# Nanobody mutations against a quercetin dioxygenase-like cupin

Our target is a quercetin dioxygenase-like cupin family protein from Actinomycetes.

Here is its sequence: MRVTETPNAVMTTYASPTQGSQELSVWRVEMKATAQGPVHVVDSEQVWTGLSGHARISLGTEELELKAGEALVLPAGVERQVTATEDFTAVVSGYGHAKVSVPGEDTDRGTPPWIS

And here is the starting nanobody, numbered sequentially along the chain: QVQLQESGGGLVQAGGSLRLSCTTSGFTFSDLLLSWFRQAPGEEREFVGRISWSGSLTRYADSVKGRFTISRDNAKNTFYLQMNSLKTEDTAVYYCAAQRQFESKPYWGQGTQVTVSS

The predicted pose of the binder on its target:
Amino acid sequence: MRVTETPNAVMTTYASPTQGSQELSVWRVEMKATAQGPVHVVDSEQVWTGLSGHARISLGTEELELKAGEALVLPAGVERQVTATEDFTAVVSGYGHAKVSVPGEDTDRGTPPWIS
Amino acid sequence: QVQLQESGGGLVQAGGSLRLSCTTSGFTFSDLLLSWFRQAPGEEREFVGRISWSGSLTRYADSVKGRFTISRDNAKNTFYLQMNSLKTEDTAVYYCAAQRQFESKPYWGQGTQVTVSS
């Protein structure tokens, strides 16, 4: 398994195209309480499945919560921001060639290293 | 584009201290995961330490733990490597590297030479 540190989280990749899949990536997100990720957009669908703790997810104009045992679908093209309200872990499933954009930038940032 | 410039290298006696600086420009500073690496002649580039903008993610190589400290000045877009109790084996070119959220490759500085004499 591949581990990637980010400014806000630790990502553990379970499966991805560089690890033998064709379409999908599956990874674990670990965030300490109070950690907040950036506002971003993904060009493909992701499913976030809560494993432990609690996060708040801004999705477009909505505020959603994700707890252990629950799952949320994050659609392509919608701004999102994840905030851990306590130590939080989730498994995320998504497109292995997903491109990520940050609002206000002219070009996307490519496929994150924990997805590819 | 993020641009990185190291400074503060030089000659120092073993047991001494030195502070390196890495000035960044371009993108949002809070978006960066900063790392320090070093490379001695004929050796592969070696991880030294890493800090996130928030400071909540900090790591050091075992060879420098307790002697080196990474810090930042967000107002100046500058990261520091404070090196104490320097040893001759710390002699290397020191590089700062910054990784932006979601990107796979870091941006590298040009490097600054640190030479520790006995």

Every structure and outcome we discuss is a computational prediction, and none has been measured in an experiment.

## Phe102Trp

We begin in the binder's CDR3 with Phe102Trp, which is predicted to bind much more weakly than the start. The phenylalanine nestles among the target's Pro38, His40, Val100, Val102, Arg109, Pro112 and Trp114. With tryptophan, the nanobody cannot be placed reliably, suggesting that this largely nonpolar pocket has no room for a double ring. The start remains our working design.

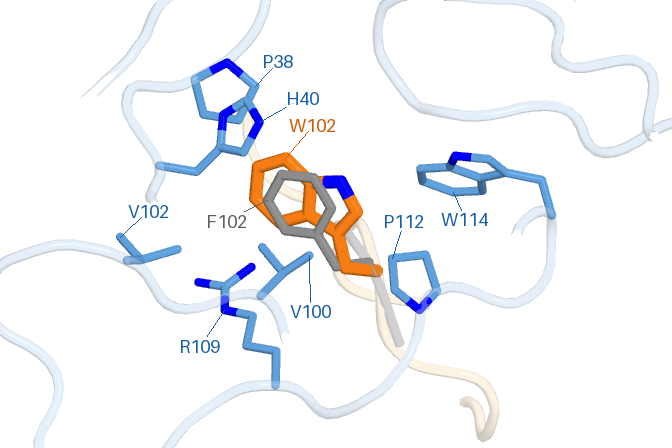
Phe102Trp, with the old side chain gray, the new one orange, and target residues, including Pro38, His40 and Trp114, blue. In every panel, a dashed line is a polar contact in that particular model; the text follows the consensus of the predictions, so the two can differ.

## Glu103Gly

Next door, Glu103Gly underperforms badly in silico. Glutamate rests against the target's oppositely charged Arg109, whereas the glycine variant has no dependable pose. Losing that side chain may also loosen the loop that presents the binder's Phe102.

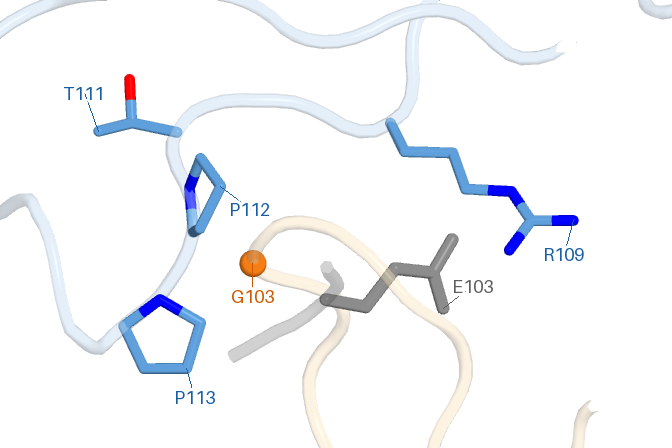
Glu103Gly laid onto the working design's pose, near target Arg109, Thr111, Pro112 and Pro113.

## Glu103Ser

For Glu103Ser, the predicted effect is negative. The binding arrangement is again uncertain, but a short, neutral serine is presumably a poor substitute for glutamate beside the target's Arg109.

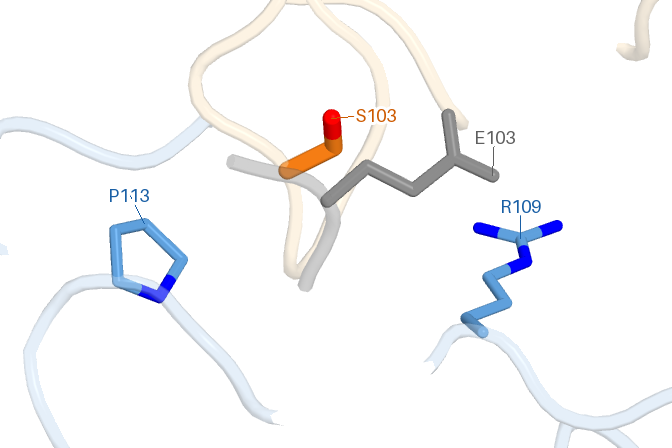
Glu103Ser with target Arg109 and Pro113.

## Arg50Asn

Moving to CDR2, Arg50Asn is expected to reduce affinity. Arginine forms a salt bridge with the target's Glu5, which lies on a strand. We have no trustworthy structure for the variant, although asparagine lacks the charge that such a bridge requires.

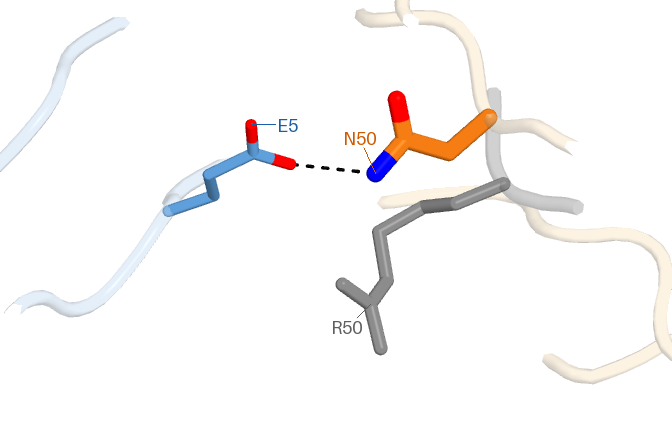
Arg50Asn with target Glu5.

## Leu33Ile

In CDR1, Leu33Ile has a strongly negative predicted effect. Leucine lies against the target's Glu5 and Pro7, and with isoleucine the pose becomes doubtful. These side chains are the same size, so shape is the likely issue: isoleucine branches closer to the backbone.

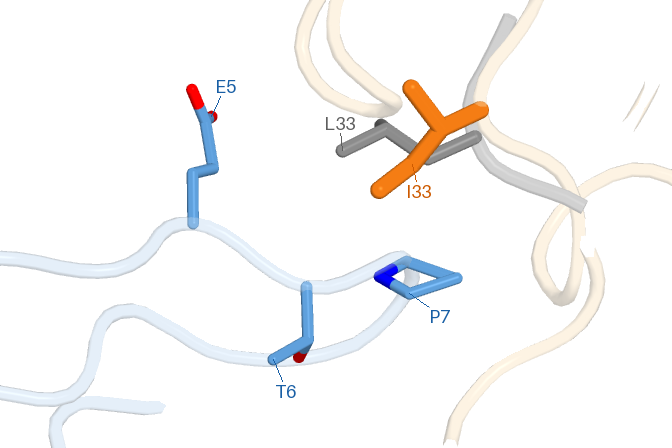
Leu33Ile beside target Glu5, Thr6 and Pro7.

## Gln101Trp

Back in CDR3, Gln101Trp is predicted to bind far more weakly. Glutamine touches the target's Pro7 and Pro38, hydrogen-bonds to Asn8, and makes a backbone hydrogen bond with Arg109. No convincing complex emerges with tryptophan, which may be too broad for a space that suits a slender polar side chain.

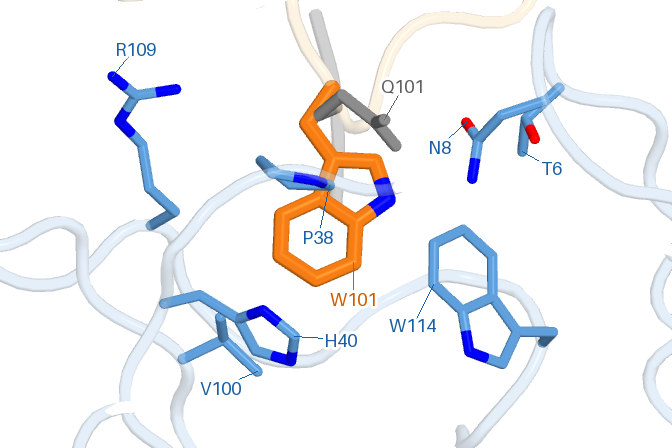
Gln101Trp among target residues including Asn8, Pro38 and Arg109.

## Ser52Tyr

Ser52Tyr, in CDR2, outperforms the working design in silico. Serine only grazes the target's Pro7, while tyrosine reaches Glu5, lying against it and forming a hydrogen bond. The binder's Trp53 also gains packing and a backbone-to-backbone hydrogen bond with target Pro7. Either change could contribute, and we carry Tyr52 forward.

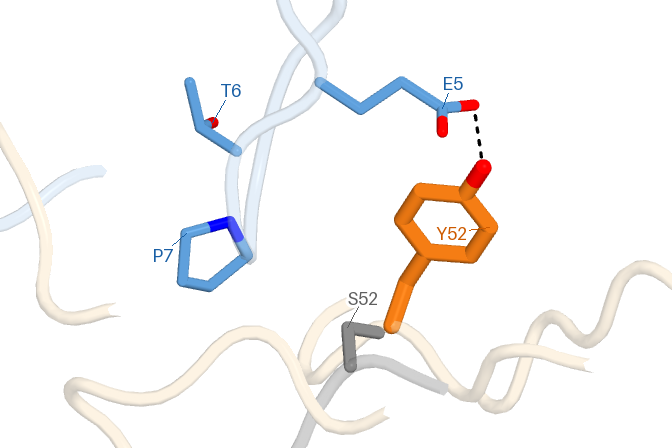
Ser52Tyr alongside target Glu5, Thr6 and Pro7.

## Gln99Val

The CDR3 mutation Gln99Val is expected to enhance affinity. Neither side chain makes lasting contact with the target, so the contacts do not explain this, though valine might influence the loop's shape. Our working design is now Ser52Tyr + Gln99Val.

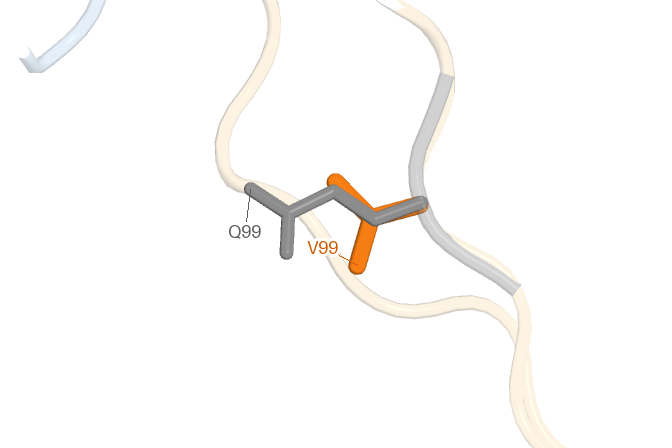
Gln99Val, with no target residue close enough to draw.

## Phe102Ser

With Phe102Ser, predicted binding weakens sharply. We remove the ring from the pocket around the target's Pro38, His40 and Trp114, and the pose becomes unreliable. Since both serine and tryptophan fare poorly, the pocket seems to need something close to phenylalanine's size and shape.

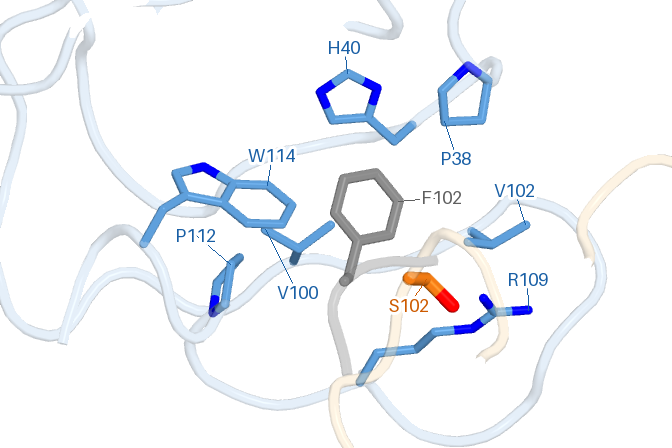
Phe102Ser laid onto the working design's pose, among target residues including Pro38, His40 and Trp114.

## Gln101Trp with Tyr52 and Val99 present

This trial repeats Gln101Trp on the updated working design, and it again underperforms heavily in silico. Glutamine here still meets the target's Pro7 and Pro38 and keeps its backbone bond with Arg109, while tryptophan leaves the placement unresolved. The bond to target Asn8 is already absent, so poor fit better explains both trials.

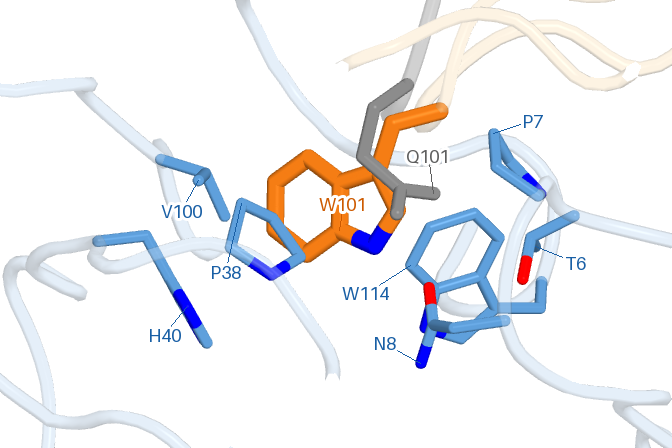
Gln101Trp near target residues including Pro7, Asn8 and Pro38.

## Glu103Asp

Glu103Asp is expected to reduce affinity greatly. Aspartate keeps the charge but is one carbon shorter; it loses the packing against the target's Arg109 and merely brushes Pro113. Taken with glycine and serine, this suggests that glutamate's reach matters and charge alone is insufficient.

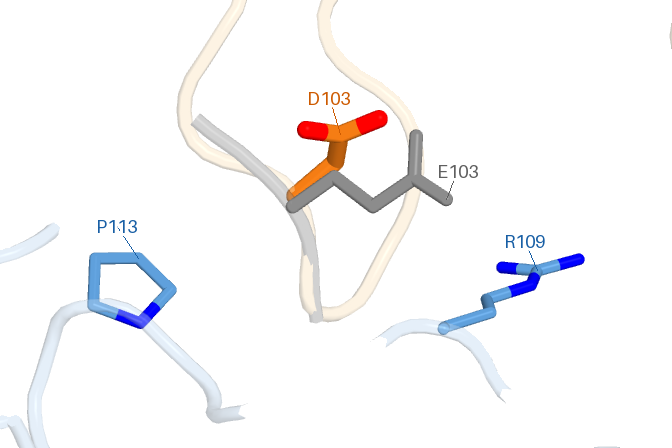
Glu103Asp with target Arg109 and Pro113.

## Arg50Gln

The predicted effect of Arg50Gln is large and negative. The salt bridge to the target's Glu5 gives way to a marginal contact. In addition, binder Leu33 loses its packing with target Glu5 and Thr6, and binder Leu57 leaves target Lys32. Neither neutral amide replaces arginine, whose charge may anchor this side of the interface.

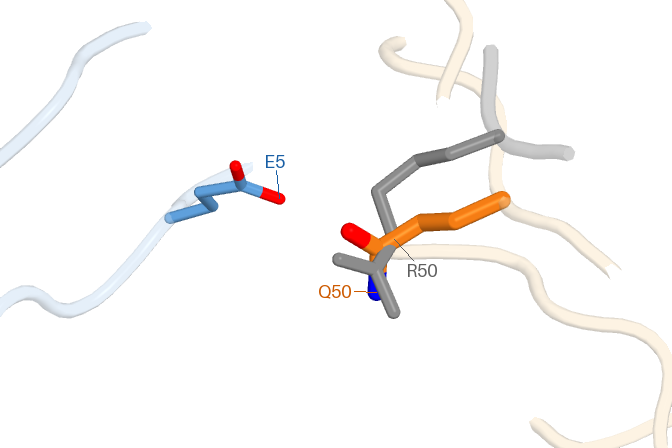
Arg50Gln with target Glu5.

## Tyr52Gly

Returning to position 52, Tyr52Gly is predicted to bind more tightly. Glycine gives up tyrosine's contacts with the target's Glu5 and only skims Pro7. However, binder Ser54 gains a hydrogen bond to the backbone of target Gln36, and binder Leu57 shifts from target Lys32 to Asn8 and Ala9.

Tyrosine and glycine may therefore help differently, one by reaching the target and the other by letting CDR2 settle against it. Gly52 joins Val99 in the working design.

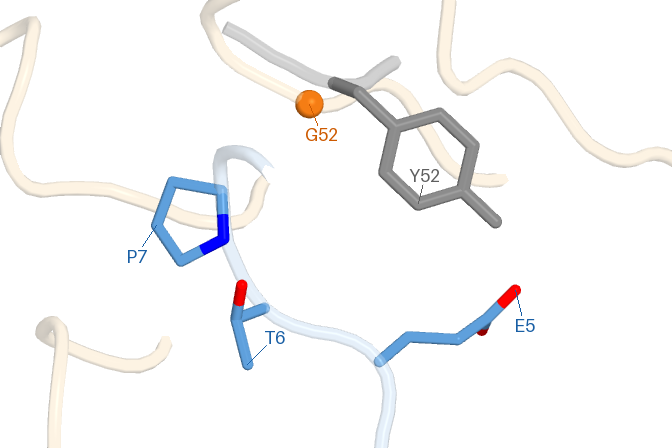
Tyr52Gly alongside target Glu5, Thr6 and Pro7.

## Arg100Trp

In CDR3, Arg100Trp underperforms by a wide margin in silico. Arginine sits near the target's Arg109, so we might expect relief from removing a like charge, yet tryptophan yields no credible pose. That contact does not explain the loss. Bulk may matter, as may attraction to target Glu105, this arginine's salt-bridge partner in the starting design.

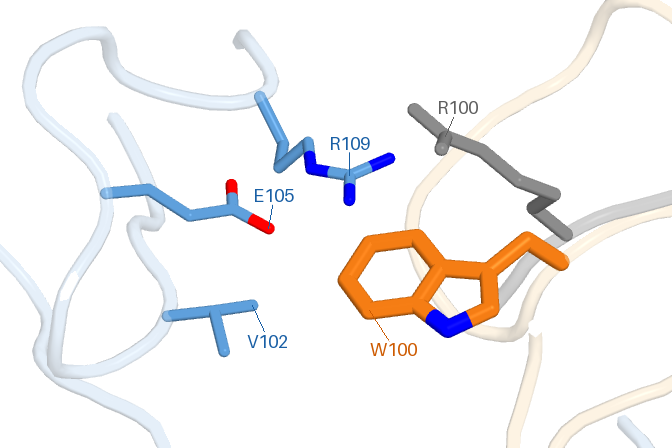
Arg100Trp near target Val102, Glu105 and Arg109.

## Leu33Asn

Much weaker binding is predicted for Leu33Asn. Leucine covers the target's Glu5, Thr6 and Pro7; asparagine packs only against Pro7, while hydrogen-bonding to the Glu5 backbone. Elsewhere, binder Arg100 regains its salt bridge with target Glu105, but binder Ser54 loses its hold on target Ala35 and Gln36. As with isoleucine, leucine's particular fit seems hard to replace, even with new polar bonds.

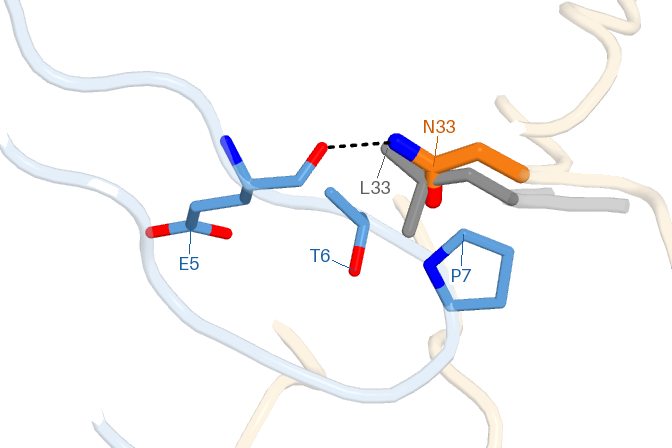
Leu33Asn beside target Glu5, Thr6 and Pro7.

## Ser30Ala

Ser30Ala, in CDR1, is expected to reduce affinity severely. Both residues scarcely reach the target's Pro7, and the differences appear in CDR2. Binder Ser54 loses its hydrogen bonds to the backbone of target Pro7 and Gln36, and binder Leu57 loses contact with target Asn8. The Ser30 hydroxyl may help support that neighbouring loop, and it stays.

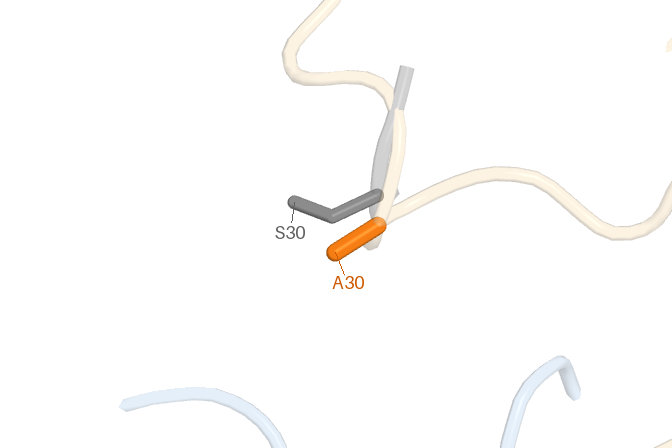
Ser30Ala, with no target residue close enough to draw.

## Ser52Gly + Gln99Val

The best design overall carries Ser52Gly + Gln99Val. It far outperforms the start in silico, and its interface is predicted with confidence.

Here is its sequence: QVQLQESGGGLVQAGGSLRLSCTTSGFTFSDLLLSWFRQAPGEEREFVGRIGWSGSLTRYADSVKGRFTISRDNAKNTFYLQMNSLKTEDTAVYYCAAVRQFESKPYWGQGTQVTVSS

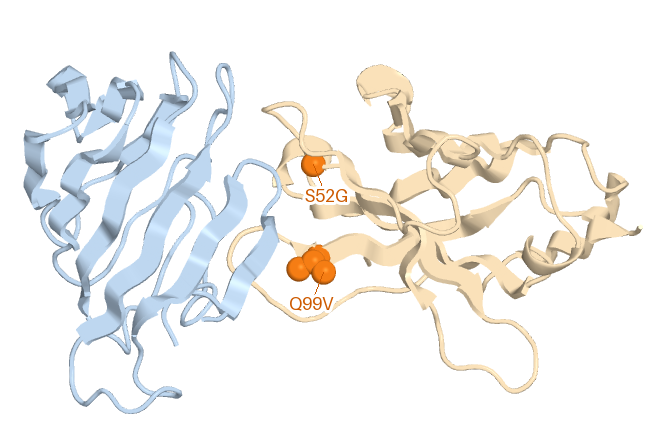
The whole final complex, with the target pale blue, the binder pale orange, and Ser52Gly + Gln99Val marked by orange spheres.

So what does this target want from a binder? In CDR3, the predictions favor phenylalanine at 102 for the nonpolar pocket, a slender glutamine at 101 against target Pro7 and Pro38, and glutamate at 103, long enough to lie along target Arg109. Around the target's Glu5, they favor leucine's nonpolar shape at 33 and arginine's positive charge at 50. The binder's Asp31 and Arg59 add modelled salt bridges to target Arg109 and Glu5, respectively, although no trial tests them.

They also favor glycine at 52, with the binder's Trp53, Ser54 and Leu57 making the nearby contacts, and valine at 99 and serine at 30 despite little direct contact. They argue against tryptophan at 100 through 102, smaller residues at 102 or 103, neutral amides at 50, and assuming that a conservative mutation such as Leu33Ile or Glu103Asp is harmless.